Substitutions in a minibinder against a spider venom protein

The target was a spider venom protein from Araneoidea, or possibly one domain of it.

Target sequence: MTEEHSLAQDAPGTLSLTNEENMEEFDFSKISDETDSIIDYLERLSDEVTKMRVECASANIELISKINNIDFERKIEELEKLLEDYSKSYKTSEEISYQN

Starting binder sequence: MKIIEFVEDSEKKLESLEAVKEEIEELLKEFEKYVDKGGSKEEKKKGEEQVERYKKVKKKYHKEIEITSELLEEIEKLI

Structure prediction before any mutation:
């Protein structure tokens, strides 16, 4: 089953102008101008994606910085706990006069 | 939670941008057929220039989406 219509009825509708729409003709120049507008629009959308890329890169760097800072704080807390446990164990044994 | 909302919004925006790209591709396929059917020398040259410009914009657009998607994936791994 083959459709012999090259683009929906072979442009008889294109040349069949009525007064309601007769002042507007389809031609390459009009289609070309619309195509330029669409490509311009896509270019502006591309610029918006570039903005998104920069925002995502900035967020990624900021997130990594916060994670590294949290890890450092956790390690410091673990060290402080070890020192406290050592001090408590040592004081129980002998070193009360050392602190005063 | 600010980061999670940012990621969700960015993913929705990328989906919308991809859908718009697909619509534009369909329109340009129809335009290419018109150029291929013939026309004046000036019309054919103009159409070929428009196709080449579209290809450049599409290449940049695809690259930016790809990089942005990779950045979003990295952020998701960290949160």
């Amino acid at each position: 089953m083959t459709e012999e219509h090259s683009l929906a009825q072979d442009a008889p509708g294109t040349l069949s102008l009525t007064n309601e729409e007769n002042m507007e003709e389809f031609d390459f120049s009009k289609i070309s101008d619309e195509t330029d507008s669409i490509i311009d629009y896509l270019e502006r959308l591309s610029d918006e994606v570039t903005k998104m890329r920069v925002e995502c890169a900035s967020a990624n760097i900021e997130l990594i910085s916060k994670i590294n800072n949290i890890d450092f704080e956790r390690k410091i807390e673990e060290l402080e706990k070890l020192l406290e446990d050592y001090s408590k164990s040592y004081k129980t044994s002998e070193e009360i006069s050392y602190q005063n | 939670m600010k980061i999670i909302e940012f990621v969700e919004d960015s993913e929705k925006k990328l989906e919308s941008l991809e859908a718009v790209k697909e619509e534009i591709e369909e329109l340009l396929k129809e335009f290419e057929k018109y150029v291929d059917k013939g026309g004046s020398k000036e019309e054919k040259k103009k159409g070929e220039e428009q196709v080449e410009r579209y290809k450049k914009v599409k290449k940049k657009y695809h690259k930016e989406i790809e990089i942005t998607s990779e950045l979003l994936e990295e952020i998701e791994k960290l949160i």

All structures and effects described here came from computation, and none was measured in an experiment.

1. The first mutant was F6M + E64A. Binder F6 had rested against target E55 and C56, while binder E64 had contacted target V49 and T50 and formed a salt bridge with target R53. The pair was predicted to impair binding severely. No reliable complex was obtained, perhaps because an aromatic contact and a charge pair were removed together.

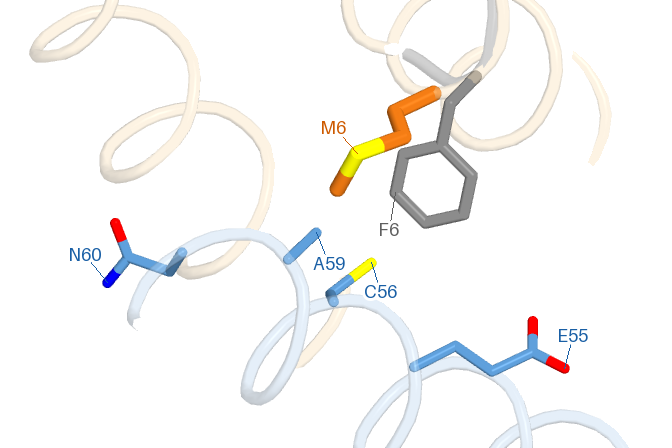
F6M overlaid on the parent pose near target E55, C56, A59 and N60, with the old side chain gray, the new one orange and target residues blue. In every panel, a dashed line is a polar contact in that particular model; some don't hold up in repeat predictions, and the text doesn't count them.

2. F31S + Y54L replaced two aromatic residues, which had covered target F28, I31 and T35 and target I39 and L42, respectively. A large loss was predicted, and the binder could not be placed with confidence. The smaller side chains probably left this mostly hydrophobic stretch poorly covered.

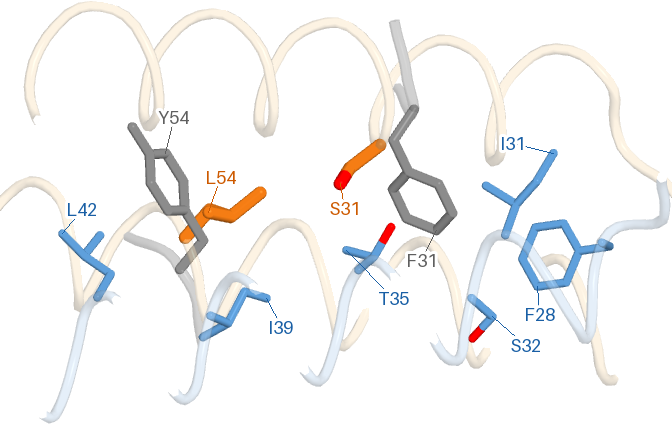
F31S + Y54L overlaid on the parent pose near target F28, I31, T35, I39 and L42.

3. In L17F + K60L, the original leucine had contacted target V49, and the lysine had only grazed target S46, D47 and T50. This mutant was predicted to bind worse. The binder shifted, with F17 meeting target L42 and L60 brushing only target S46. The bulkier ring or the loss of positive charge near target D47 could have been responsible.

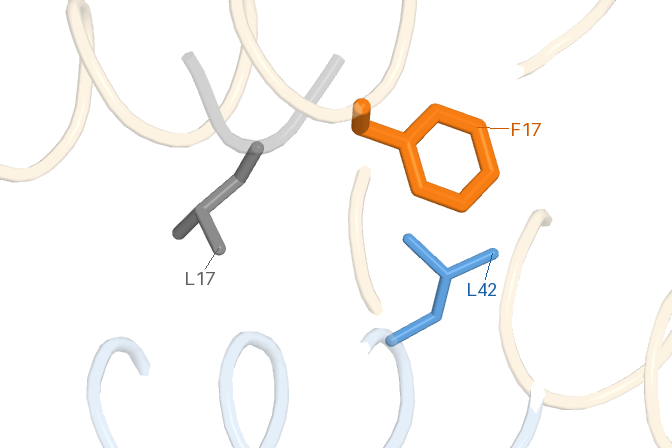
L17F beside target L42, with the parent overlaid on the new pose.

4. E64R + L71F reversed the charge paired with target R53 and enlarged a leucine lying against target C56 and A57. These substitutions were expected to reduce affinity sharply. No dependable pose emerged; repulsion between the arginines and crowding by the ring were both plausible causes.

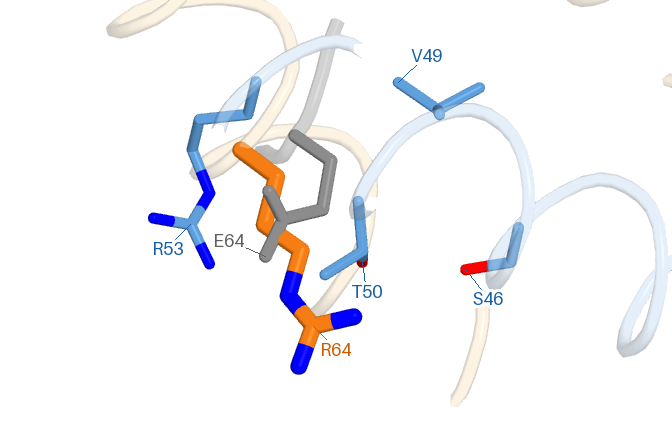
E64R overlaid on the parent pose near target S46, V49, T50 and R53.

5. E43L + L78E altered binder E43, which had touched target F28, and binder L78, which had lain against target L63, I64 and I67. The combination was predicted to be very harmful. In a shifted pose, L43 still met target F28, but E78 no longer reached target I64. A carboxylate was probably ill suited to this hydrophobic patch, although its effect was not isolated.

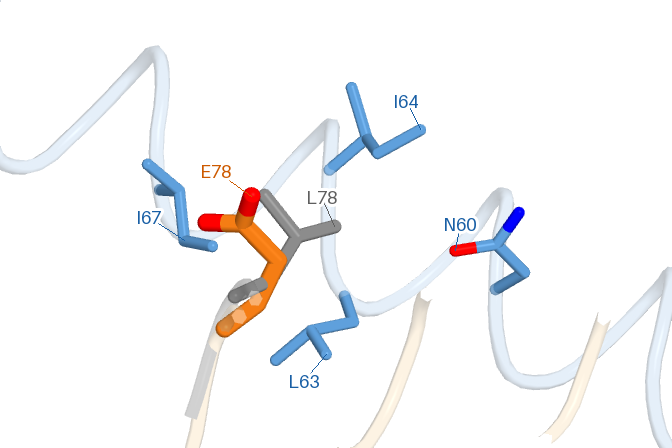
L78E with target N60, L63, I64 and I67.

6. Y61Q + L72K changed a tyrosine spanning target L42, L45, S46 and V49 and a leucine touching target C56. Binding was predicted to be much worse. The binder moved, Q61 only skimmed target S46, K72 had no stable partner, and binder T68 left target M52. New contacts elsewhere, including a hydrogen bond from binder E64 to target T50, apparently did not offset the lost nonpolar packing.

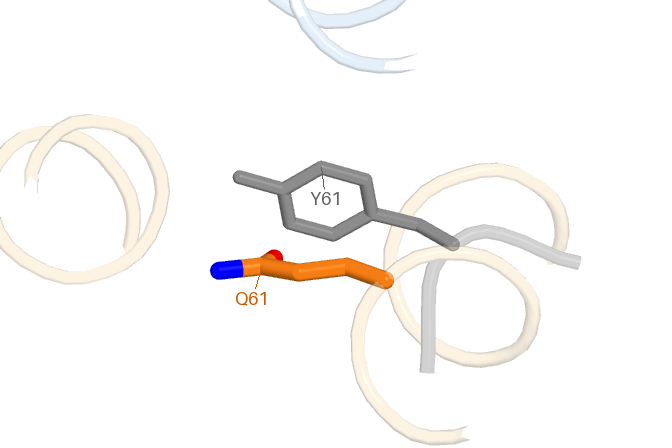
Close-up of Y61Q, with the parent overlaid on the new pose.

7. E64L + I75D removed the glutamate paired with target R53 and the isoleucine resting on target N60. The result was a large predicted loss. There was no trustworthy pose to inspect, but leucine could not have kept the salt bridge, and aspartate offered little nonpolar surface.

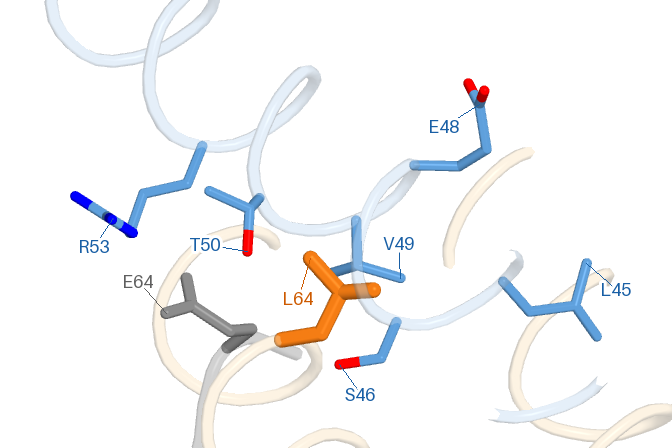
E64L overlaid on the parent pose near target S46, V49, T50 and R53.

8. F6H + Y61T replaced the rings lying against target E55 and C56 and against target L42, L45, S46 and V49, respectively. This mutant was expected to have greatly reduced affinity. Its placement was uncertain; histidine may have been too polar, or threonine too short, to maintain the packing.

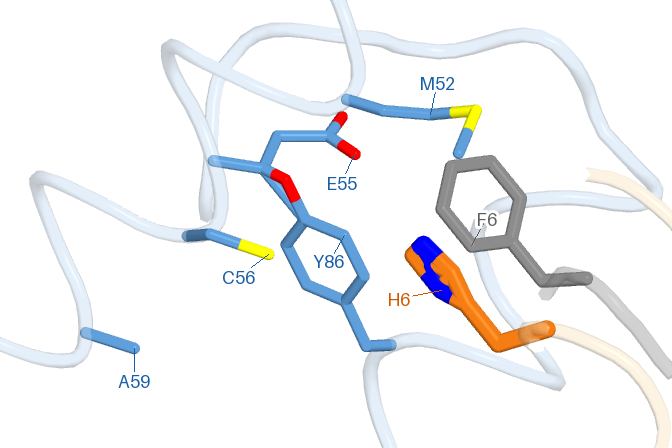
F6H with target M52, E55, C56, A59 and Y86.

9. L28S + Y61M combined a substitution at a leucine only marginally touching target T35 with another at the tyrosine covering target L42, L45, S46 and V49. It was predicted to impair binding strongly, and no convincing complex formed in the model. Methionine may have fitted poorly, or serine may have weakened the binder's own helical packing.

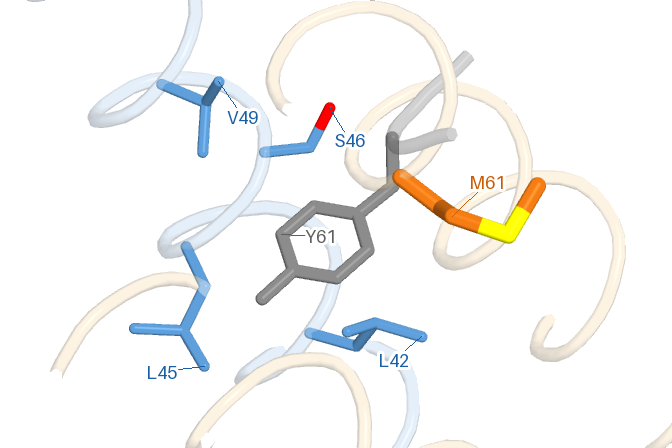
Y61M overlaid on the parent pose near target L42, L45, S46 and V49.

10. In K46P + L72Y, the lysine had made only glancing contact with target S32, and the leucine had touched target C56. The pair was predicted to be highly harmful, with no well-defined pose. Proline may have disrupted the binder's second helix, though the larger tyrosine could also have contributed.

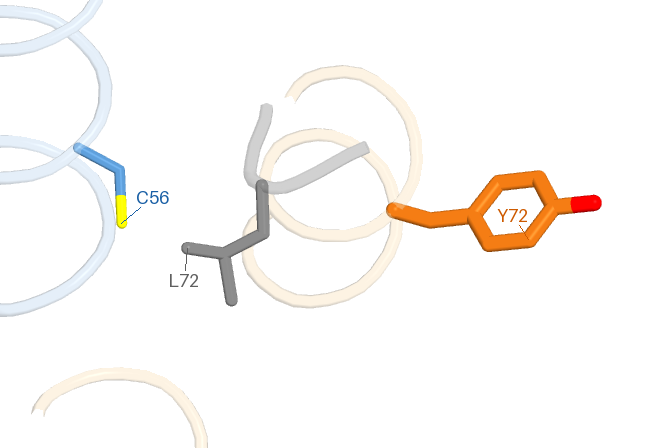
L72Y overlaid on the parent pose beside target C56.

11. F31M + E64R changed the ring covering target F28, I31 and T35 and the glutamate paired with target R53. The mutant was predicted to bind far worse. Nevertheless, M31 kept those contacts and added target S32, while R64 hydrogen-bonded to target S46 and T50 and formed a salt bridge with target D47. These new bonds apparently could not make up for losing the pairing with target R53, the aromatic ring, or both.

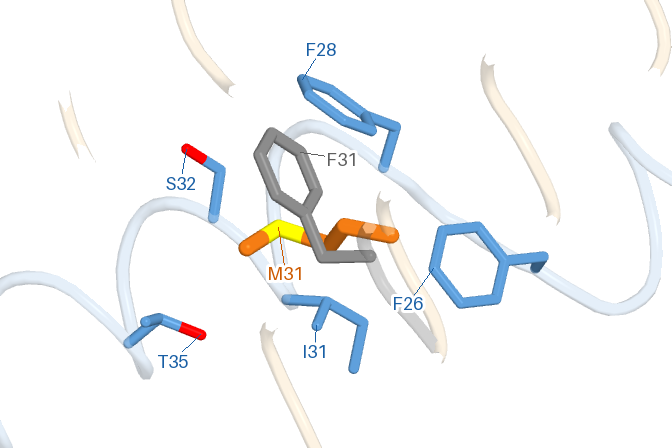
F31M near target F26, F28, I31, S32 and T35, with the parent overlaid on the new pose.

12. Y61L + L78K replaced the tyrosine over target L42, L45, S46 and V49 and the leucine against target L63, I64 and I67. It was predicted to improve binding and became the parent sequence. In a shifted pose, L61 contacted target L42, S46 and V49, and binder I24 reached target Y41. K78 kept the hydrophobic contacts and added a hydrogen bond to target N60. Lysine's long chain probably supplied packing while its tip found a polar partner, and leucine may have fitted position 61 more snugly, but neither was tested alone.

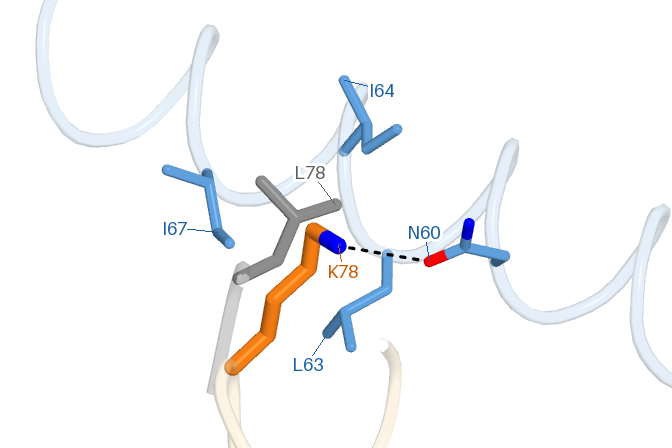
L78K with target N60, L63, I64 and I67.

13. F6Y + R53M was made on this new parent sequence. Binder F6 had contacted target E55, C56 and A59, and binder R53 had lain on target I39 while forming salt bridges with target D40 and E43. A steep loss was predicted, and the binding position was left unresolved. Methionine could not have paired with those acids, and the added hydroxyl at position 6 may also have been unfavorable.

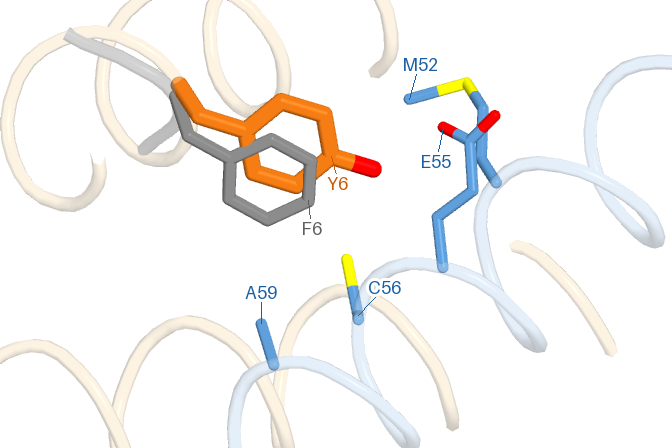
F6Y overlaid on the parent pose near target M52, E55, C56 and A59.

14. I65N + K78F removed an isoleucine touching target V49 and the lysine that contacted target N60, L63, I64 and I67. The pair was expected to reduce affinity. N65 hardly reached target V49, and F78 retained only target L63 and I67. Binder R53 gained a salt bridge to target D36, but binder I24, T68 and I79 lost contacts with target Y41, M52 and L63, respectively. The rigid ring may have fitted less well than lysine, and it could not keep the hydrogen bond to target N60.

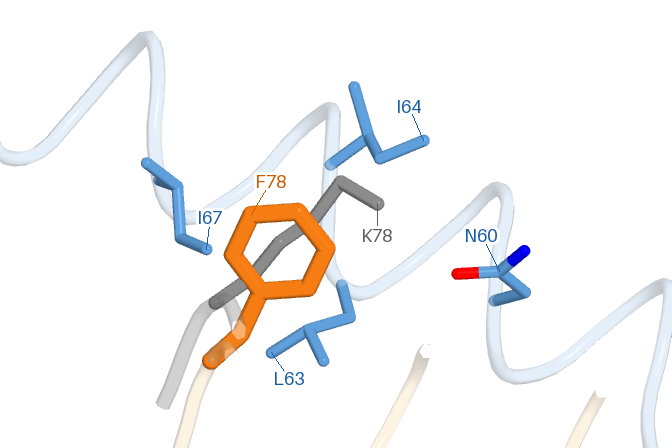
K78F with target N60, L63, I64 and I67.

15. K60R + I65E changed a lysine that by then formed a salt bridge with target D47, along with the isoleucine on target V49. This mutant was expected to enhance affinity and was carried forward as the parent sequence. R60 kept the salt bridge and added a hydrogen bond to target S46, whereas E65 only brushed target V49. Binder I75 gained target L63, while binder F6 and V20 lost contact with target A59 and L45, respectively. Arginine's broader bonding group offered a plausible explanation, though its effect could not be separated from that of I65E.

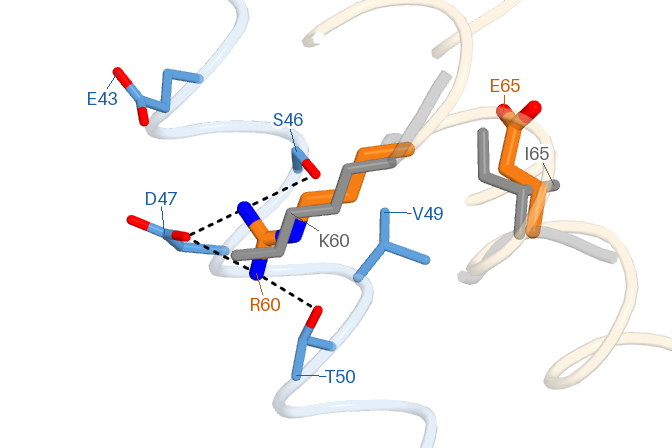
K60R + I65E with target E43, S46, D47, V49 and T50.

16. Y54I + V57A shortened side chains that had contacted target I39 and L42 and target L42 and E43, respectively. The substitutions were predicted to impair binding, and the parent sequence was retained. I54 met target T35, I38 and I39, and A57 kept only target L42. Despite gains elsewhere, including a salt bridge from binder R60 to target E43, binder F31, Q50 and R53 lost interactions with target F28, S32 and D40, respectively. The reduced bulk may have unsettled neighboring contacts.

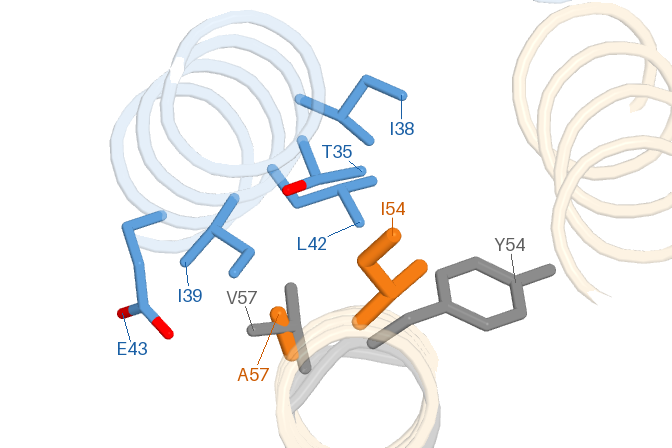
Y54I + V57A near target T35, I38, I39, L42 and E43, with the parent overlaid on the new pose.

17. V57L + E64R changed the valine against target L42 and E43 and the glutamate that contacted target V49, hydrogen-bonded to target T50 and paired with target R53. A large loss was predicted. L57 kept the valine's partners, while R64 again bonded to target S46, T50 and D47 rather than R53. Binder R60 lost its salt bridge to target D47, suggesting competition between the arginines, and binder E74 lost a hydrogen bond to target N60.

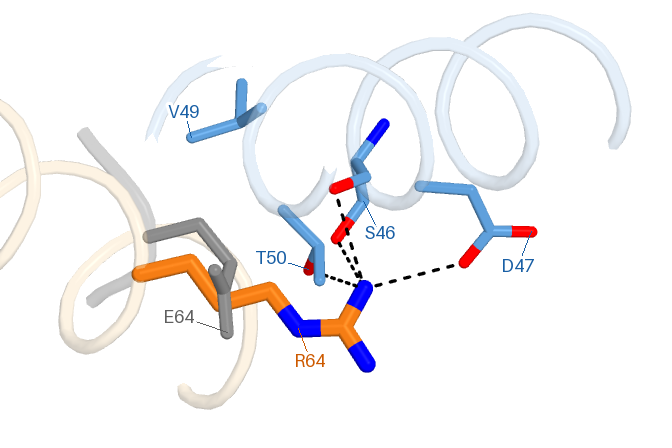
E64R near target S46, D47, V49 and T50, with the parent overlaid on the new pose.

The best design was mutant 15, which carried K60R + Y61L + I65E + L78K. It had a confidently modelled interface and was predicted to bind far better than the starting binder.

Final binder sequence: MKIIEFVEDSEKKLESLEAVKEEIEELLKEFEKYVDKGGSKEEKKKGEEQVERYKKVKKRLHKEEEITSELLEEIEKKI

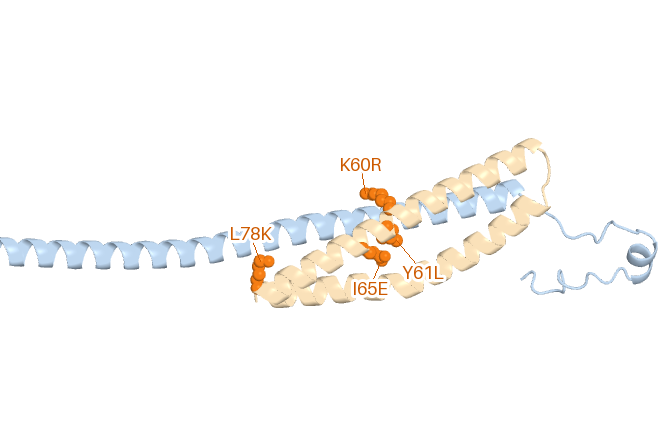
The final complex, with the target pale blue, the binder pale orange and side chains that differ from the start shown as orange spheres.

Overall, the predictions favored nonpolar packing along the target's helical face, supported by matched charges. Because substitutions came in pairs, the preferences at single positions remained inferences. Aromatic residues were favored at binder F6 (against target E55 and C56), F31 (target F28, I31 and T35) and Y54 (target I39 and L42). Aliphatic residues suited binder V57 and L61 around target L42 and V49, and binder L71, L72 and I75 around target C56 and N60. Binder K78 combined packing on target L63, I64 and I67 with a hydrogen bond to target N60.

The favored charges were arginine at binder 53 for target D40 and E43, arginine at binder 60 for target D47 and neighboring S46, and glutamate at binder 64 for target R53. Every mutant lacking that glutamate was predicted to bind far worse, whereas binder 65 tolerated losing its hydrophobic side chain. The predictions argued against shrinking the aromatics at binder 31 and 54, placing glutamine or threonine at 61, introducing acids at 75 or 78, and putting proline within the second helix.